Interviewer: The target is HTH-type transcriptional regulator cbl: MELYQLKTFVAIAKEGSLTRAAERVFTSAPAVSAQLKALEDELGVKLFERTPRGMVPTQAGRSLLEEAERTLASAMRMRSAAEQLRGAAQGVVRFGTVVDPVALRLGEVLVKLAERHPQVTLQLRQGLSFETLAAVQRGELDCAYALSDSEQVEGMELLRLVPVELVVTLPLPLSEAHPGLTLDELTRLPWVGTPPSCILRTHLEKLFAGAGRDYRQGRTADSESAVRSMVASGMGAGLLRLDQAEQGERNGELAIWNGWRSRTWLCWLAAEGRHASAVEAVRSAVLETWT

The starting minibinder is: SDEDKIEREFEAIVVGPWRKLKNLLDALSKLNEEYASEMTITFARSDNPDDPPGDVRMHIIVTYYQNENPDLYDLVEEIIERIMN

Here is the predicted structure of the unmutated complex.
Amino acid sequence: MELYQLKTFVAIAKEGSLTRAAERVFTSAPAVSAQLKALEDELGVKLFERTPRGMVPTQAGRSLLEEAERTLASAMRMRSAAEQLRGAAQGVVRFGTVVDPVALRLGEVLVKLAERHPQVTLQLRQGLSFETLAAVQRGELDCAYALSDSEQVEGMELLRLVPVELVVTLPLPLSEAHPGLTLDELTRLPWVGTPPSCILRTHLEKLFAGAGRDYRQGRTADSESAVRSMVASGMGAGLLRLDQAEQGERNGELAIWNGWRSRTWLCWLAAEGRHASAVEAVRSAVLETWT
Amino acid sequence: SDEDKIEREFEAIVVGPWRKLKNLLDALSKLNEEYASEMTITFARSDNPDDPPGDVRMHIIVTYYQNENPDLYDLVEEIIERIMN
Repeated sequence: MELYQLKTFVAIAKEGSLTRAAERVFTSAPAVSAQLKALEDELGVKLFERTPRGMVPTQAGRSLLEEAERTLASAMRMRSAAEQLRGAAQGVVRFGTVVDPVALRLGEVLVKLAERHPQVTLQLRQGLSFETLAAVQRGELDCAYALSDSEQVEGMELLRLVPVELVVTLPLPLSEAHPGLTLDELTRLPWVGTPPSCILRTHLEKLFAGAGRDYRQGRTADSESAVRSMVASGMGAGLLRLDQAEQGERNGELAIWNGWRSRTWLCWLAAEGRHASAVEAVRSAVLETWT
Repeated sequence: SDEDKIEREFEAIVVGPWRKLKNLLDALSKLNEEYASEMTITFARSDNPDDPPGDVRMHIIVTYYQNENPDLYDLVEEIIERIMN
């Protein structure tokens, strides 16, 4: 079993397409197909089903994808350790971010890095918002900003930077139609939620539990920006960070319901243990910026 | 099919004061989330001694599907021009 086979497996799972996976791993679609078949033959299971719409993981494929990702992350940590042994802080740090520009304070981090560690380059990655923790765990990112309630995450260093308030928002017509809305009445409205793995979903469940109810999955948004847009369009109530909610309210998009607030944390996170010197330089710059 | 999806890449290098580049980052980040694109931005100290002290080199890569977002290239280009000029 070879690491390039695992990279191909993960690429196919992410892309759903042999052609796009081949582009991601810099080879041909026939080569990707052969690598997948060789891996399936060695493991004795099928990892994907071929459908008219593309490559779909089997149940075995979904289970083994997690193991493949952990294996690749371990290989990446070995490469980082070798870089650390070679001396002074240098190289590219892959830094995953949240969208909110207030949460970034990256200018201060960059100035500190330019002054103290001029051979360190910061590569900022922004993708679909729910992938940053997993990407750090897989070794695709070296570190990230994230929102979290946790004081610790297994296998990772987590540093709390600043509290972040969460508030309930309503479509304007709904807010106007229900002056004096109670918590019980609020939980009976239509809601826009986020996937179960999202911190906003955890806090939505807390809100419902406070009213003696279980939150049931309704309309689902893939990002906080999508929650805001769906609330603004009248699809239902939703949780937003306070700064996003205030911006939406100022823009006349939505109303804040003042009967509930919750708190989470903006955190910086990286793999646990000894960091490569470039990652340690970024870590120090982030800590100094936020302290 | 997946073969009908044409992946495209916008790429640019911009140099300037952090204040402008922060505004550019904010605008591109919102666009990227709204259009389900992928964005990679590399920040490094400017190598040019003629640049003001503290200027930053920003290398922008935005990856997207042409069929889903036919105007994205022009939108990214317009945002860069508006903020940097």

Designer: Every structure and effect here is predicted, and none rests on measured binding.

Interviewer: The first round is E33A, in the binder's first helix, where Glu33 lies against target Ser225. What happens?

Designer: It ranks about the same, so the start remains the working design. Ala33 touches target Val99 and makes a backbone hydrogen bond to Ser225, apparently an even trade.

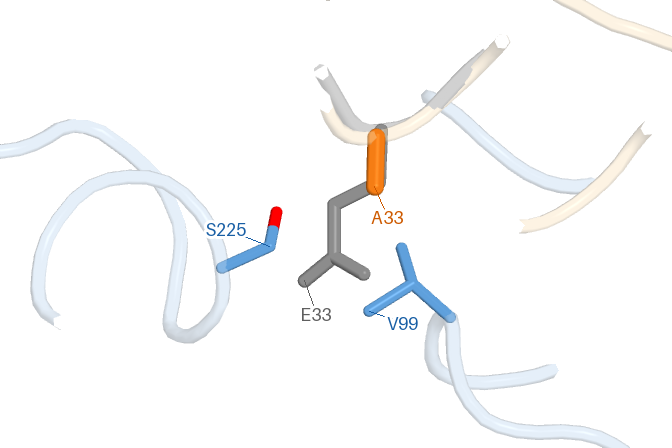
E33A beside target Val99 and Ser225, with the old side chain gray, the new one orange and target residues blue. The close-ups each come from a single predicted structure, whose polar contacts are dashed; the description keeps to bonds found in a majority of the models.

Interviewer: And N32M? Binder Asn32 hydrogen-bonds to the backbone of target Gln126.

Designer: Predicted affinity hardly moves, and Asn32 stays. Methionine only grazes Gln126, which suggests that the lost bond contributes little.

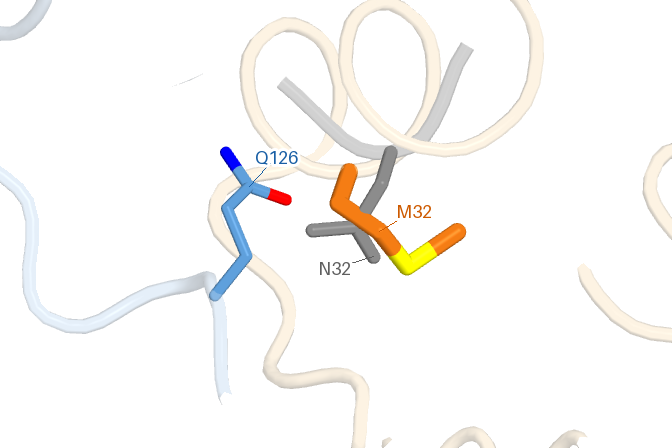
N32M beside target Gln126.

Interviewer: W18P replaces a tryptophan in the same helix that rests on target Gly107 and Leu110.

Designer: That is expected to enhance affinity greatly, giving a new working design. The pose shifts, and Pro18 meets Val111 and Ala114 on a target helix. Binder Lys22, Leu25 and Phe43 gain contacts with target Gly107, Leu106 and Leu122, respectively, while Glu33 leaves target Ser225. Removing the bulky ring probably lets the surfaces settle together.

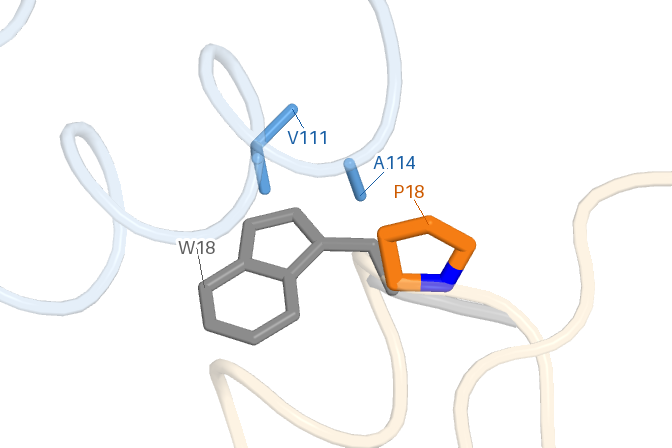
W18P with target Val111 and Ala114.

Interviewer: What about F43H? Phe43, on the binder's second strand, contacts target Leu110, Leu122 and Leu124, and pairs backbones with Leu122.

Designer: It ranks far lower and is dropped. No reliable pose emerges, but the smaller, more polar histidine presumably suits this leucine patch poorly.

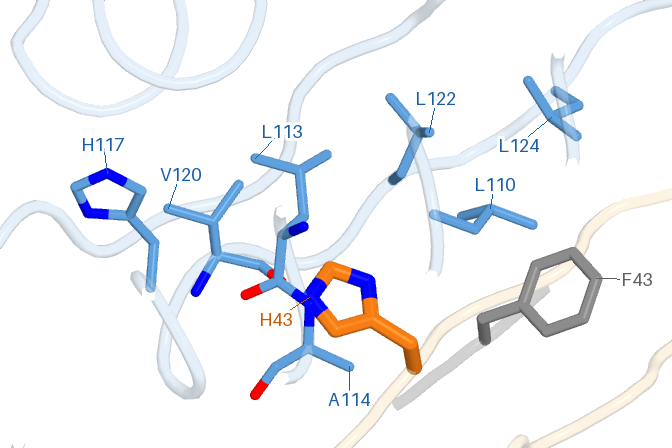
F43H among target residues including Leu110, Leu122 and Leu124.

Interviewer: K22H changes a helix lysine that lies along target Gly107 and Val111.

Designer: This is expected to hurt badly, so Lys22 remains. His22 touches Gly107 and hydrogen-bonds to its backbone, but loses Val111, and binder Ala44 parts from target Thr121. A long, flexible chain may fit here better than a ring.

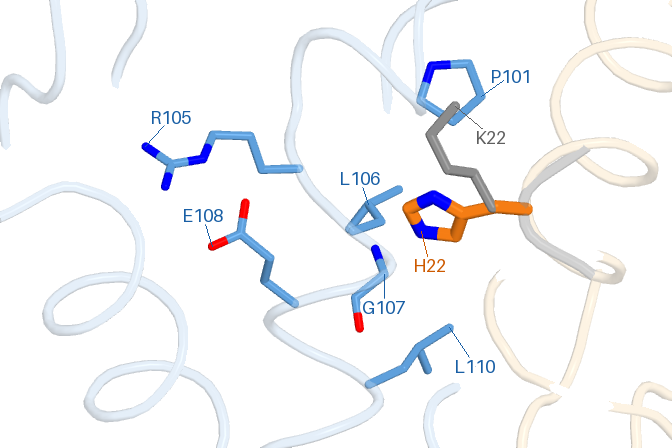
K22H with target Gly107 and its neighbors.

Interviewer: How do T40I and I41Q fare together? On the second strand, Thr40 touches target Gln123 and Ile41 pairs backbones with target Leu124.

Designer: They rank higher, and both join the working design. Those contacts persist, while binder Phe43 loses its packing against target Leu122. The contacts don't explain the gain, and neither mutation can be credited alone.

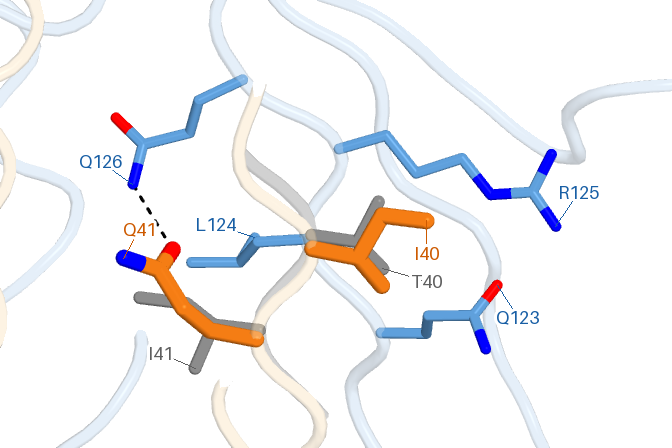
T40I and I41Q opposite target Gln123 through Gln126.

Interviewer: Next come K22R and S29N in the first helix. Lys22 now touches target Gly107, Glu108 and Val111, and Ser29 hydrogen-bonds to target Gln126.

Designer: The pair is expected to reduce affinity sharply and is discarded. The binder cannot be placed with confidence. Arginine might crowd the target helix, or asparagine might disrupt the hydrogen bond.

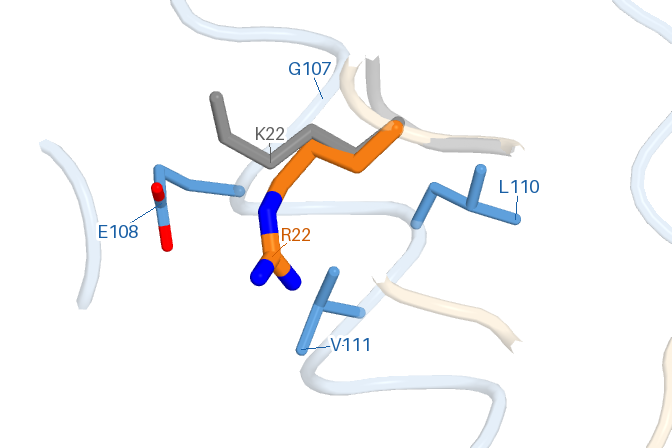
K22R with target Gly107, Glu108, Leu110 and Val111.

Interviewer: And M39Q with P49Y? Binder Met39 pairs backbones with target Gln126, while Pro49, in a loop, has no lasting target contact.

Designer: This round ranks far lower, and neither is kept. There is no dependable pose to explain it. Glutamine could make the same backbone bond, so the cause may be its polarity or the loss of proline's rigidity.

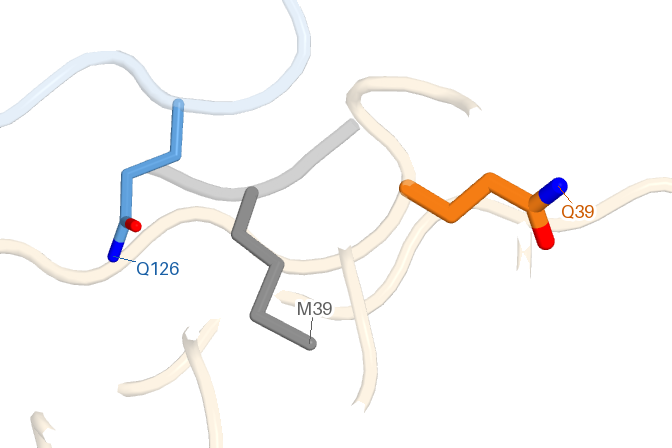
M39Q beside target Gln126.

Interviewer: F43L comes with D51E. Phe43 sits against target Leu110 and Leu124, still paired with Leu122; the binder's loop residue Asp51 makes no regular contact.

Designer: A large drop in affinity is expected, so both are left behind, and the pose is uncertain. Leucine may be too small to replace the ring despite being hydrophobic, though D51E could contribute.

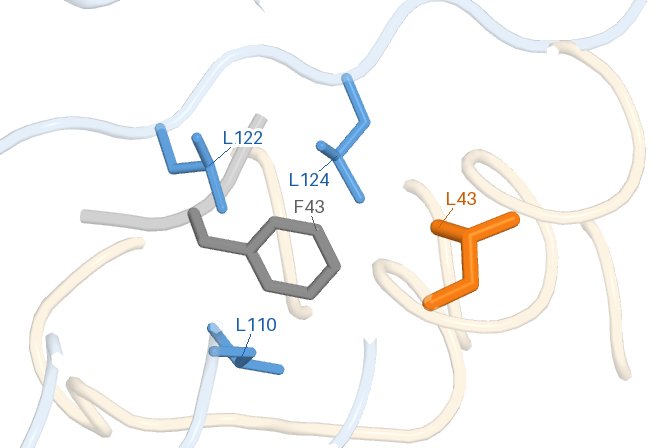
F43L with target Leu110, Leu122 and Leu124.

Interviewer: What if that same phenylalanine changes through F43N, alongside E38V? Glu38, on the same strand, only skims target Gln126, Gly127 and Leu128.

Designer: The variant ranks far below the working design, which stands. In a different pose, Val38 grazes target Ser225, and Asn43 just reaches target Leu124, Arg125 and Gln126. The mutations aren't separated, but all three replacements of Phe43 are consistent with a need for a large hydrophobic ring.

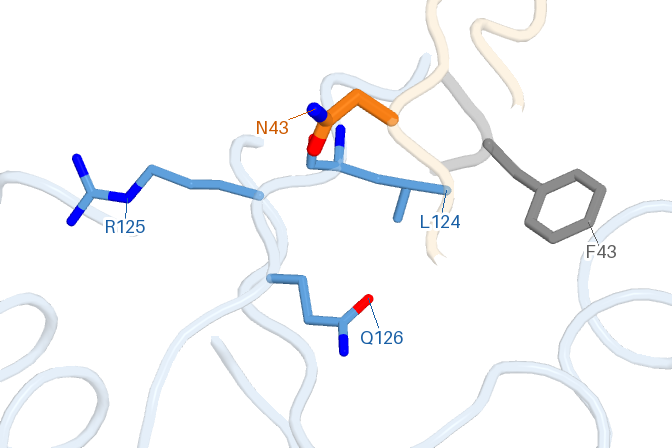
F43N with target Leu124, Arg125 and Gln126.

Interviewer: This round combines E33A, A36G, S37F and V56L. Glu33 now hydrogen-bonds to target Gln244. In a binder loop, Ala36 brushes target Ser225, and Ser37 brushes target Gln126 and Gly127. Val56, on the third strand, scarcely reaches target Ala114.

Designer: Together they are expected to help, and all four are carried forward. Ala33 nestles against target Val99 and Pro101, with backbone hydrogen bonds to Ser225 and Gln244. Leu56 rests on target Leu110 and Ala114, while Gly36 and Phe37 remain peripheral. Binder Leu25 gains target Leu110, binder Glu34 reaches target Arg228, and binder Asn32 makes a backbone hydrogen bond to target Ser225. Closer hydrophobic packing is a plausible reason, but no single mutation earns the credit; E33A alone is neutral in the starting design.

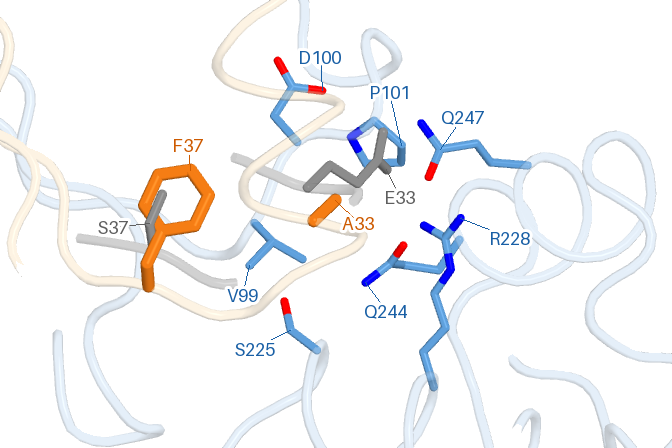
E33A and S37F with target residues including Val99, Pro101, Ser225 and Gln244.

Interviewer: What does P18D do? Binder Pro18 currently leans on target Ala114.

Designer: The ranking is essentially unchanged, and proline stays. Asp18 lightly touches target Val111 and Ala114, while binder Arg45 gains packing and a hydrogen bond to Ala114's backbone. The earlier gain here probably owes more to removing tryptophan than to proline itself.

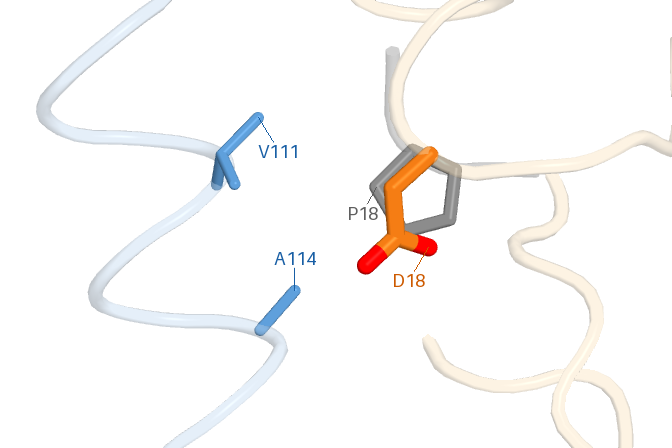
P18D with target Val111 and Ala114.

Interviewer: T42W enlarges a second-strand threonine that hardly contacts target Thr121, Leu122 and Gln123.

Designer: It is expected to reduce affinity, so Thr42 is retained. Tryptophan lies against Thr121 and Gln123, but binder Ser29 leaves target Asp100, and binder Asn32 and Ala33 lose their backbone bonds to target Ser225. Bulk on the strand may lever the helix away.

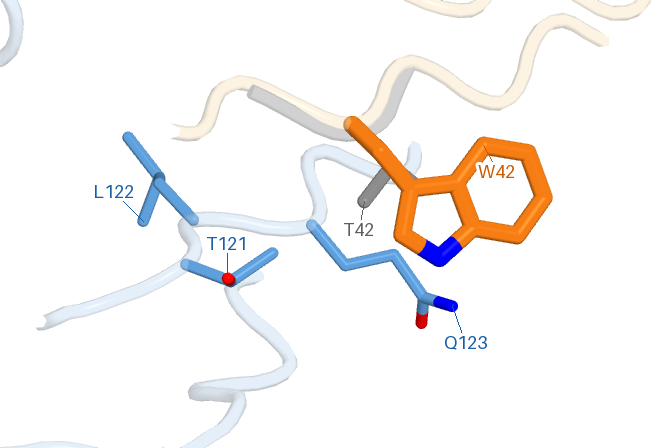
T42W opposite target Thr121, Leu122 and Gln123.

Interviewer: How about E34K with R45K? Glu34, on the helix, touches target Arg228 near the like-charged Glu253. Arg45, on the strand, touches target Pro118.

Designer: They rank about level and aren't adopted. Both lysines keep the packing, and Lys34 adds a salt bridge to target Glu253. Placing a positive charge beside Arg228 may offset that attraction.

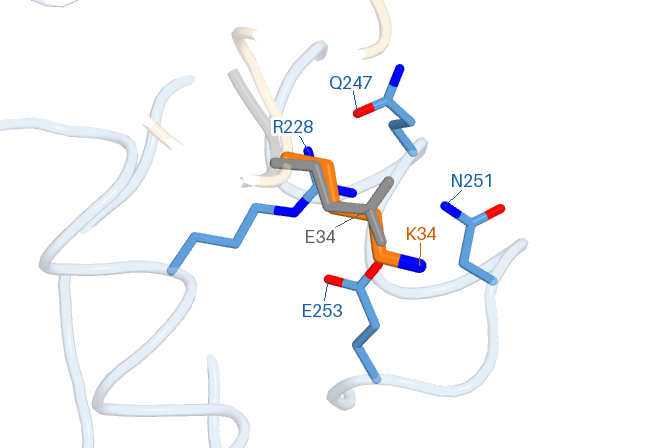
E34K with target Arg228, Gln247, Asn251 and Glu253.

Interviewer: And K30E, where the helix lysine contacts target Val102 and Gln247?

Designer: No real change in affinity is expected, and Lys30 stays. Glu30 keeps Val102 but loses Gln247, so that contact seems dispensable.

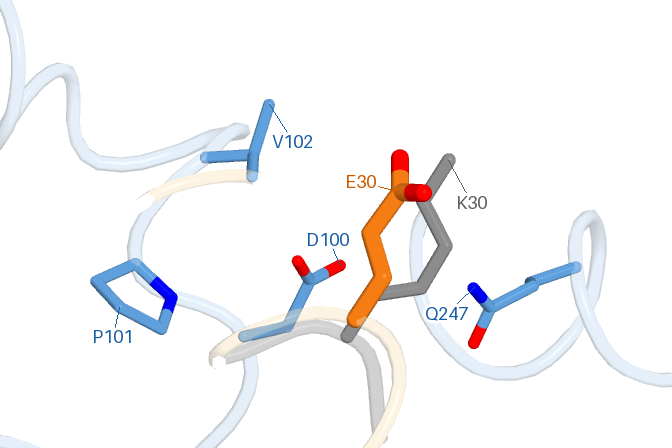
K30E with target Asp100, Pro101, Val102 and Gln247.

Interviewer: Which design is best overall?

Designer: The one carrying W18P, E33A, A36G, S37F, T40I, I41Q and V56L. It ranks far higher than the start, with a confidently predicted interface.

Its sequence is: SDEDKIEREFEAIVVGPPRKLKNLLDALSKLNAEYGFEMIQTFARSDNPDDPPGDLRMHIIVTYYQNENPDLYDLVEEIIERIMN

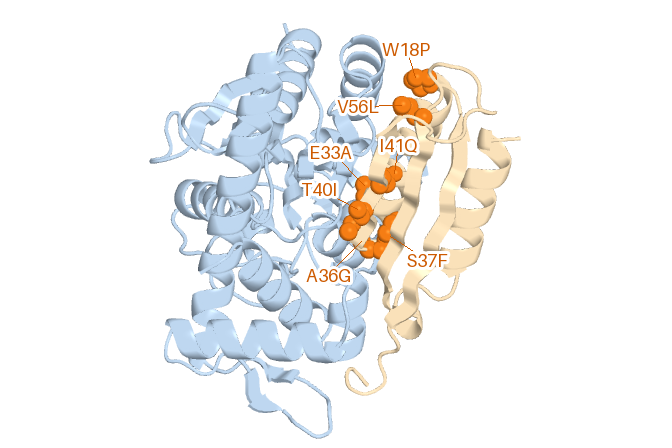
The final complex, with the target pale blue, the binder pale orange and side chains that differ from the start as orange spheres.

Interviewer: So what does this target want from a binder?

Designer: The predictions favor a strand whose backbone at positions 39, 41 and 43 pairs with target Gln126, Leu124 and Leu122, with Ile40 and Gln41 preferred as a pair. Binder Phe43 appears central, joined by the hydrophobic Leu25 and Leu56 around target Leu110. Along the binder's helix, they favor a small residue at 18 and lysine at 22, with Ser29 bonding to target Gln126 and, alongside its companion mutations, Ala33 against target Val99 and Pro101. Charge at 30 and 34 seems to matter little. They disfavor tryptophan at 18 or 42, histidine at 22, and smaller or more polar replacements for Phe43.